Designing a nanobody against a MerR family transcriptional regulator

The target is a bacterial MerR family transcriptional regulator, or possibly one domain of it: MSNDSVKNQPESKTDSQNTAPADDAGVYVISVAAEISGMHPQTLRQYDKLGLVSPSRTEGRNRRYSLRDIALLRAVQKLVGEGINHAGIKRIIELESAMANLSVEVAQLRIEVDALLKENPPKGLATRRKGEVIVYKQEK

The starting nanobody is: EVQLVESGGGLVQTGDSLRLSCAASGSDVSINIMAWFRQAPGKQRELVARVLRFGPPYYADFAKVRFTISRDTAKQTVYLQMSSLRPEDTAVYYCAVGDYNGLYWGQGTQVTVSS

Backbone model:
Amino acid sequence: MSNDSVKNQPESKTDSQNTAPADDAGVYVISVAAEISGMHPQTLRQYDKLGLVSPSRTEGRNRRYSLRDIALLRAVQKLVGEGINHAGIKRIIELESAMANLSVEVAQLRIEVDALLKENPPKGLATRRKGEVIVYKQEK
Amino acid sequence: EVQLVESGGGLVQTGDSLRLSCAASGSDVSINIMAWFRQAPGKQRELVARVLRFGPPYYADFAKVRFTISRDTAKQTVYLQMSSLRPEDTAVYYCAVGDYNGLYWGQGTQVTVSS
């Protein structure tokens, strides 16, 4: 009963034991991706040509769009609706990727700092992170 | 505000595959970044992979060939498909989700790969 979903997707079989659905799997031909995103297929081709949204291709070179490609199409269209030209949109997307990398690095560094502070429970200045009190001033 | 439910860890043998999942929920889930980290005993927590709402995923060098990150936006769920597992992949795996203001962390799921 759980597998009664519509079988309009092609035979999207991943390798061997990978049975999980993947938003990155290119399963939608351009006409379906255009319908889902509410766009004309020629716009999808233009975005591929400009490097804004570049779907995967089959060996026959047919475009195959993933769900993440469709989400990107919608994001690009929103920015177009805000009056941003395609070069600006491409730059915004690049900057968002860079910000995400920095945010992940900051998160990792914060964990390392917190671990160091707990390993050396100082006496002195109190901190409020996670409600822990740390005293730096006193030595044993 | 954001609640994370991790699953999929366990004990496996070298060469096996595992699929980790992490479902995020909350009243205001402005999730732009979903990521997996791992931490082996005595080592620093390290990024495995991260994925945004759009654009290509990013992988650490050790993960590029054997691991695949994906997300299901409708379910607000991030997955890590791990293939060809090796003993050095043994670690606690943490999901992290959020935006550029900060990430929420899961409690972690243990993956143990025996020889």
């Amino acid at each position: 009963m759980s597998n009664d979903s519509v079988k309009n997707q092609p035979e999207s079989k991943t390798d061997s034991q990978n049975t999980a659905p993947a938003d990155d799997a290119g399963v939608y031909v351009i006409s379906v991706a255009a319908e889902i995103s509410g766009m004309h297929p020629q716009t999808l081709r233009q975005y591929d040509k400009l490097g804004l949204v570049s779907p995967s291709r089959t060996e026959g070179r047919n475009r195959r769009y993933s769900l993440r490609d469709i989400a990107l199409l919608r994001a690009v269209q929103k920015l177009v609706g805000e009056g941003i030209n395609h070069a600006g949109i491409k730059r915004i997307i690049e900057l968002e990727s860079a910000m995400a990398n920095l945010s992940v690095e900051v998160a990792q560094l914060r964990i390392e700092v917190d671990a160091l502070l707990k390993e050396n429970p100082p006496k002195g200045l109190a901190t409020r992170r996670k409600g822990e009190v740390i005293v730096y001033k006193q030595e044993k | 505000e954001v609640q994370l439910v991790e699953s999929g860890g366990g004990l496996v043998q070298t060469g096996d595959s595992l699929r980790l999942s992490c479902a995020a929920s909350g009243s205001d889930v402005s999730i732009n970044i979903m990521a997996w980290f791992r931490q082996a005993p005595g080592k620093q927590r390290e990024l495995v992979a991260r994925v945004l709402r759009f654009g290509p995923p990013y992988y650490a060098d050790f993960a590029k060939v054997r691991f695949t990150i994906s997300r299901d936006t409708a379910k607000q769920t991030v997955y890590l498909q791990m293939s060809s597992l090796r003993p050095e992949d043994t670690a606690v795996y943490y999901c992290a989700v959020g935006d550029y203001n900060g990430l929420y962390w899961g409690q972690g799921t243990q993956v143990t790969v025996s020889s």

The site is mostly helical. The nanobody's framework and all three CDR loops lie along target residues S97 to E112, while CDR2 also reaches target R68, L72 and A75. Numbering is sequential along each chain and follows no antibody scheme. Nothing here is measured, as every structure and outcome is a computed prediction.

1. What is the predicted verdict on L103F: tighter, looser or the same binding? Result: Tighter. In CDR3, leucine rests against target V104 and A107. Phenylalanine keeps both and adds target S103, probably because its ring covers more of these small side chains. Binder V51 loses target R68 and binder Y100 loses target A100, but the change is carried forward.

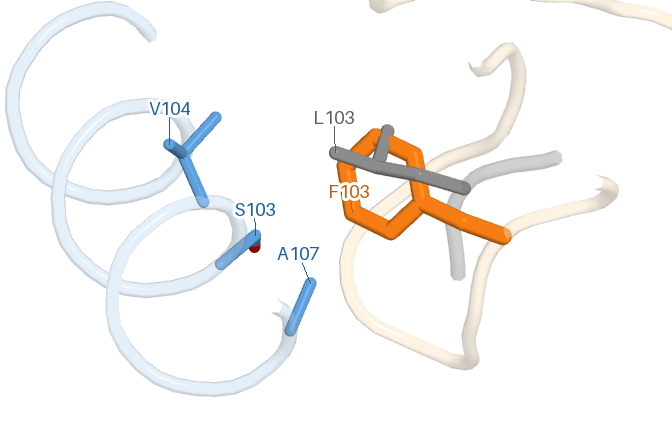
L103F beside target S103, V104 and A107, with the old side chain gray, the new one orange and the target's residues blue. The close-ups each come from a single predicted structure, whose polar contacts are dashed; some don't hold up in repeat predictions, and the text doesn't count them.

2. How do G55V and F103V look for binding? Result: Very poor; predicted binding deteriorates sharply. In the best design so far, the backbone of G55 in CDR2 hydrogen-bonds to target R68, and F103 covers target S103, V104 and A107. The new design cannot be placed reliably on the target, so its contacts offer no explanation and neither change can be singled out. Both are dropped.

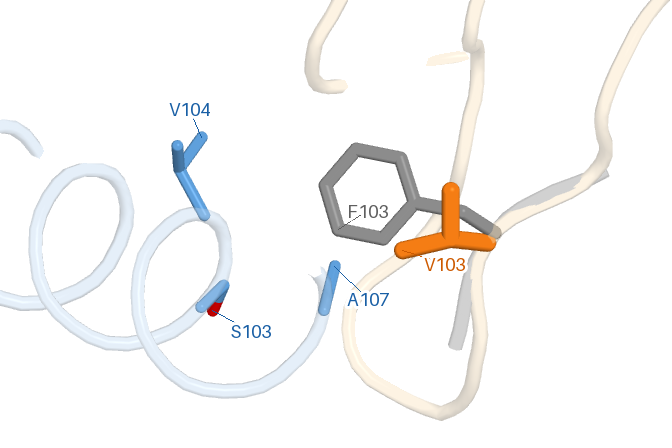
F103V laid onto the earlier design's pose, with target S103, V104 and A107.

3. In short, what is the expected effect of I33V? Result: Expected to enhance binding. This CDR1 side chain stays on target A100 and, though smaller, now meets target V104 as the nanobody shifts, perhaps settling closer. Binder N32 gains target E96 and A100, and binder F37 gains target I111. Binder Q44 leaves target E112, and binder R45 and R50 lose their hydrogen bonds to target Q108 and S97, respectively. Valine is kept.

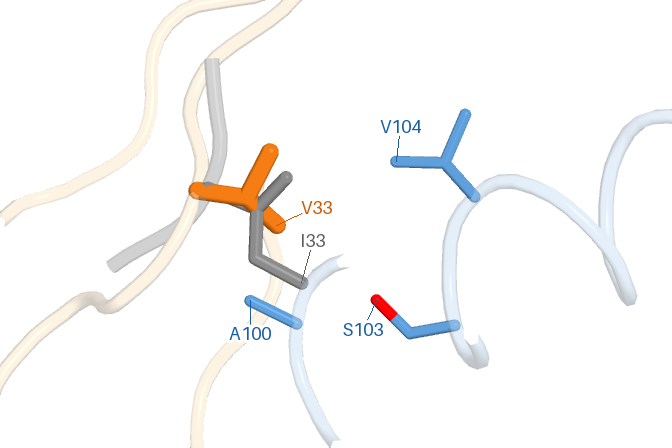
I33V with target A100, S103 and V104.

4. Is binding predicted to be tighter, looser or the same with P56H? Result: About the same. The CDR2 proline leans on target R68, whereas histidine finds no lasting partner, and binder R53 loses its contact with target E96. These losses appear to cost little, but with no gain, proline stays.

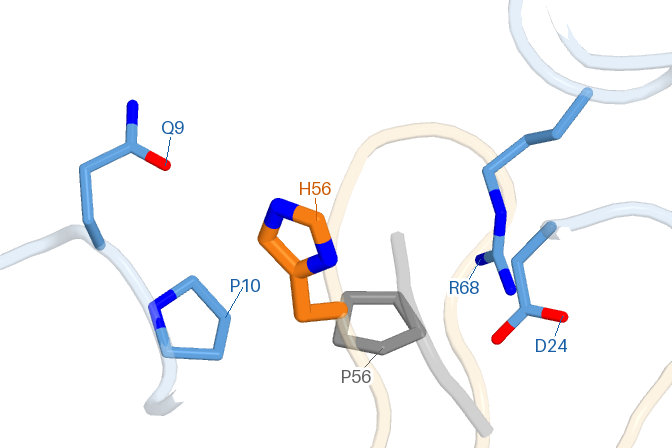
P56H with target Q9, P10, D24 and R68.

5. How do L52I and G55R look for binding? Result: Promising; predicted binding improves. In CDR2, leucine touches target A100, while isoleucine spans target S97, A100 and N101. Glycine only grazes target R68, while arginine lies against target S97 and hydrogen-bonds to it. The nanobody moves, with its F54 trading target I93 for A71 and its N32 and R53 losing packing against target E96. Fuller coverage around target S97 may explain the gain, which belongs to the pair. Both are kept.

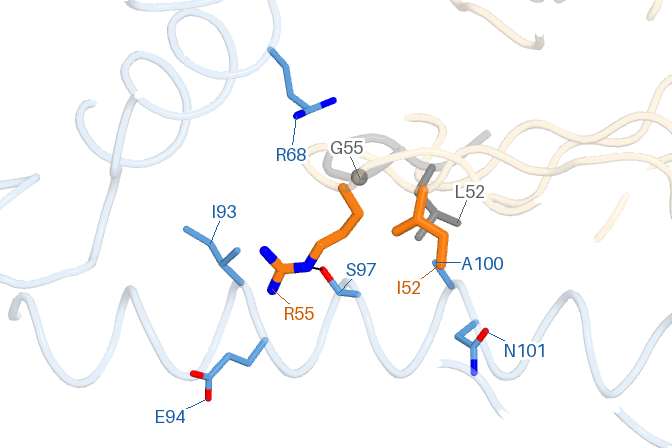
L52I and G55R with target R68, I93, E94, S97, A100 and N101.

6. What effect should we expect from N32V with Y100F? Result: Expected to have essentially no effect on binding. In CDR1, valine extends asparagine's contact with target A100 to E96 and M99. In CDR3, phenylalanine still touches target E96 and M99 but lacks the hydroxyl, and the hydrogen bond to E96 goes. A gain and a loss may cancel, and this design is set aside.

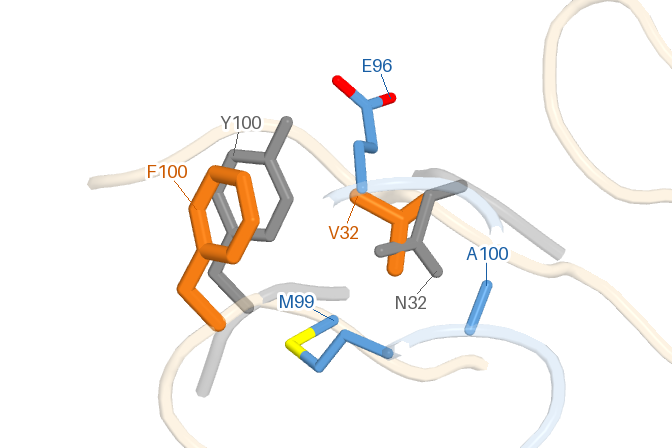
N32V and Y100F with target E96, M99 and A100.

7. What is the predicted verdict on N32V with Y58N: tighter, looser or the same? Result: Tighter. Valine again adds target E96 and M99 to A100, this time with binder Y100 intact. Position 58 in CDR2 has no stable target contact before or after, although neighboring P57 gains target P21. Valine's nonpolar surface plausibly helps, but neither change is tested alone. Both join the best design so far.

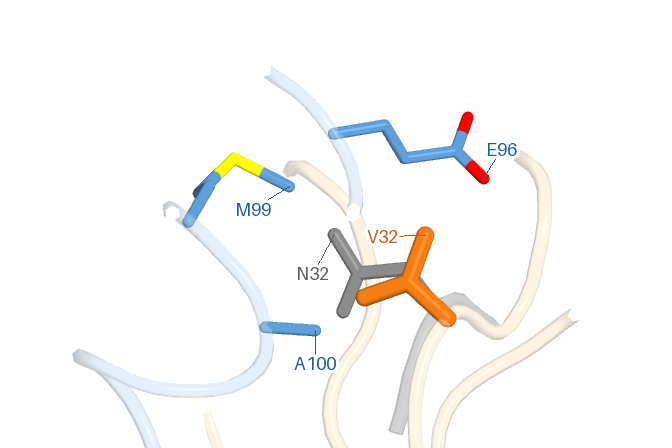
N32V with target E96, M99 and A100.

8. How does P56T look for binding? Result: Unremarkable, with predicted binding about unchanged. Proline sits against target R68, whereas threonine only brushes target D24 and R68, and binder P57 leaves target P21. As with histidine, the proline's contact seems dispensable. The change is not kept.

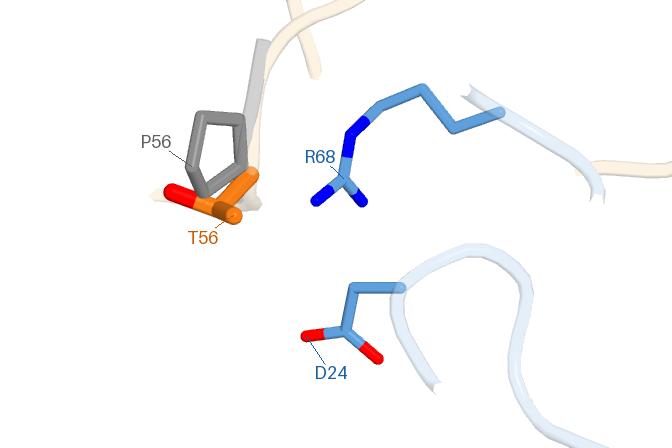
P56T with target D24 and R68.

9. Briefly, what is the expected effect of I52R with R53L? Result: Expected to diminish binding greatly. Arginine at 52 retains isoleucine's contacts and adds hydrogen bonds to target S97 and N101. In the best design so far, however, R53 forms a salt bridge with target E96, which leucine hardly reaches. Losing that charge pair is a likely cause, though the bulkier residue at 52 may also cost something. Both are dropped.

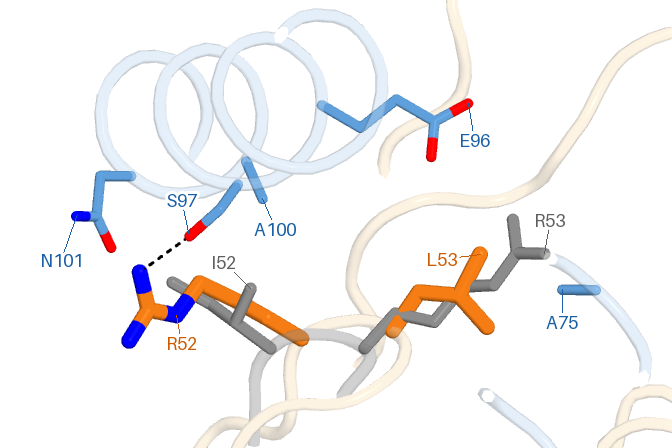
I52R and R53L with target A75, E96, S97, A100 and N101.

10. Do R50L and R53K make predicted binding tighter, looser or the same? Result: About the same. At 50 in CDR2, leucine keeps arginine's contact with target V104 but gives up its hydrogen bond to target N101. Lysine at 53 preserves the salt bridge to target E96, suggesting that either positive side chain can serve. Binder P57 loses target P21. Both arginines stay.

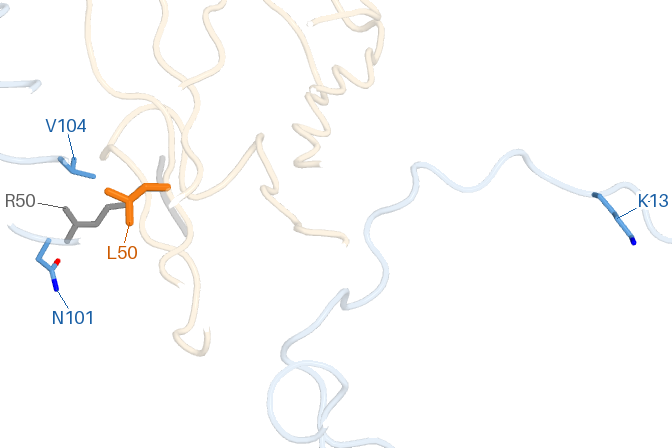
R50L with target K13, N101 and V104.

11. How does R53D look for binding? Result: Very poor; predicted binding falls steeply. Arginine pairs with target E96, and with aspartate in its place no dependable binding arrangement emerges. The likely reason is that attraction becomes repulsion between two acids. This single change shows that position 53 matters, and arginine is retained.

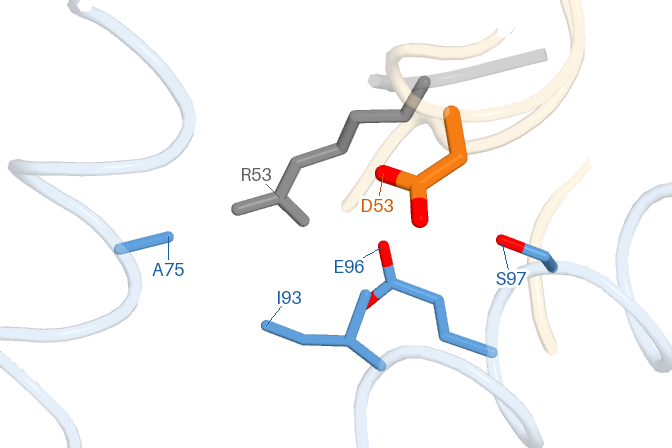
R53D laid onto the earlier design's pose, with target A75, I93, E96 and S97.

12. What is the expected effect of F54L with P56D? Result: Expected to diminish binding greatly. The CDR2 phenylalanine covers a nonpolar patch of target A71, L72 and A75, of which leucine reaches only L72. Aspartate replaces proline's packing against target R68 with a salt bridge, but sits near the like charge of target D24. The nanobody shifts, and its P57 leaves target P21. Lost coverage, repulsion or both could be responsible, and neither change is kept.

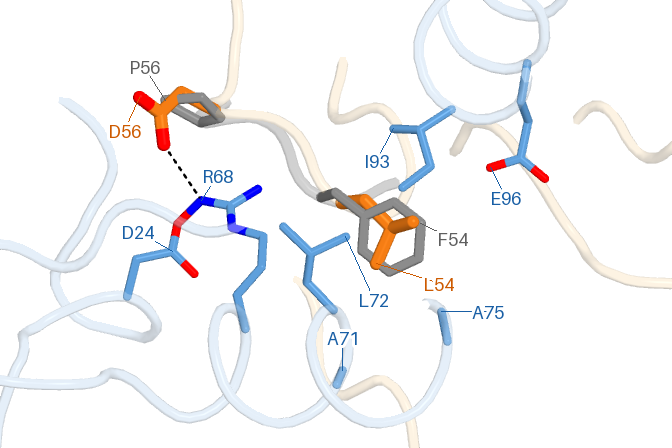
F54L and P56D with target residues including D24, R68, A71, L72 and A75.

13. What is the predicted verdict on R50M: tighter, looser or the same? Result: About the same. Like leucine earlier, methionine touches target V104 without arginine's hydrogen bond to target N101, so that bond appears optional. Binder Q44 loses target I111 and binder P57 loses target P21. The best design so far stands.

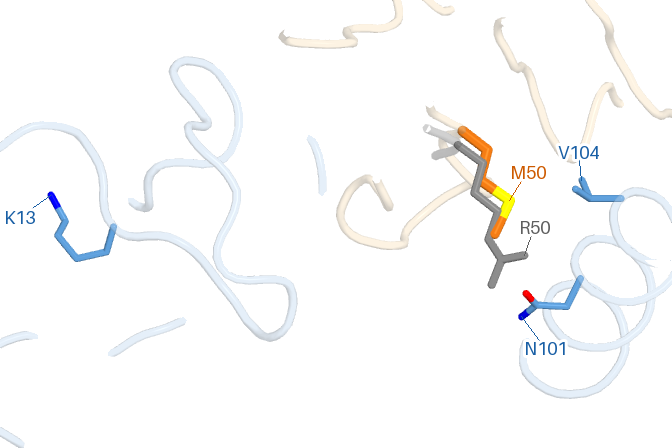
R50M with target K13, N101 and V104.

14. How does V33F look for binding? Result: Poor; predicted binding deteriorates. The ring adds target S103 to valine's contacts with target A100 and V104, but binder F103 loses V104 and binder P57 loses target P21. The two rings may compete for the same surface, which fits the earlier preference for valine over the larger isoleucine. Valine stays.

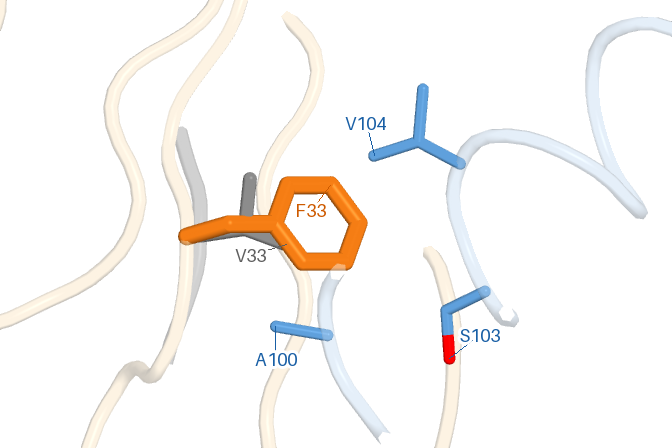
V33F with target A100, S103 and V104.

15. In short, what should we expect from V32N with R55G? Result: Expected to diminish binding. Both restore starting residues. Asparagine keeps target E96 and A100 but loses M99, and glycine gives up the hydrogen bond to target S97, just skimming target R68. Nearby, binder F54 trades target A71 for I93 and E96, binder P56 leaves target R68, and binder P57 moves from target P21 to D24. The loss cannot be divided between the changes, and both are dropped.

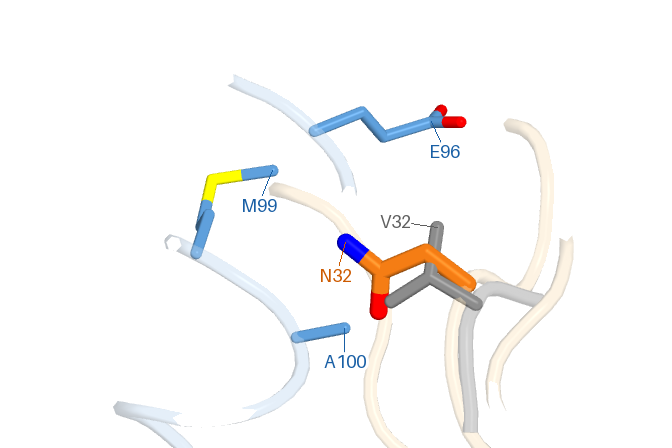
V32N with target E96, M99 and A100.

16. With R55W and P56E, is predicted binding tighter, looser or the same? Result: Looser. Tryptophan still touches target S97 and makes a backbone hydrogen bond to target R68, but arginine's hydrogen bond to S97 is gone. Glutamate scarcely meets target R68, where proline rests, and binder P57 loses target P21. The missing bond or an acid near target D24 may be to blame. Neither change is kept.

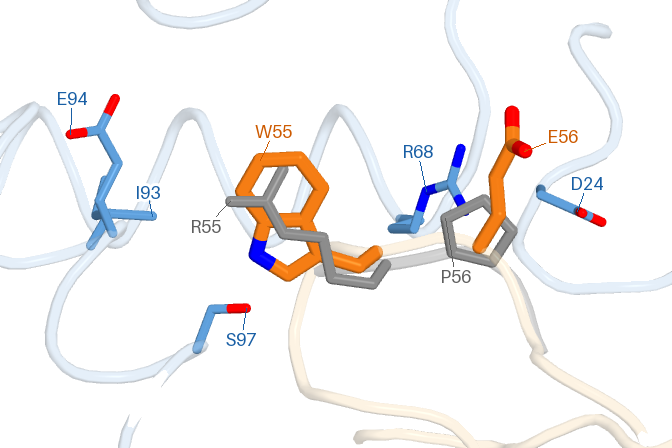
R55W and P56E with target D24, R68, I93, E94 and S97.

The best overall is design 7, which carries N32V, I33V, L52I, G55R, Y58N and L103F. It has a confidently modelled interface and is predicted to bind far better than the start: EVQLVESGGGLVQTGDSLRLSCAASGSDVSIVVMAWFRQAPGKQRELVARVIRFRPPNYADFAKVRFTISRDTAKQTVYLQMSSLRPEDTAVYYCAVGDYNGFYWGQGTQVTVSS

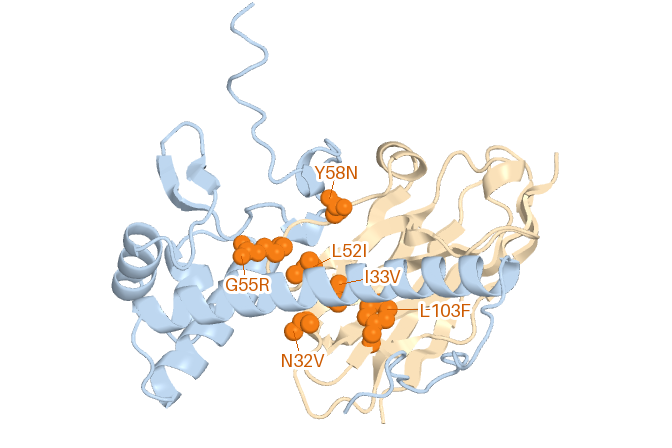
The whole final complex, with the target pale blue, the binder pale orange and the side chains that differ from the start as orange spheres.

What does this target want from a binder? The predictions favor well-fitted nonpolar side chains along target M99 to A107: a small valine at binder position 33 and a broad phenylalanine at 103. Binder V32, I52 and R55 are also favored, though each is supported only by paired changes. At target E96, the predictions favor a positive charge at binder 53, with binder Y100 supplying a hydrogen bond. Binder F54 covers target A71, L72 and A75, while framework F37, Q44, R45, L47 and W105, none of them varied, line the stretch from target V104 to A115.

Binder position 50 tolerates leucine or methionine, and 56 tolerates histidine or threonine. The predictions disfavor an acid at 53 and a bulky ring at 33. On the weaker evidence of paired changes, they also argue against leucine at 53 alongside arginine at 52, shrinking F54 or F103, replacing R55, and putting an acid at 56.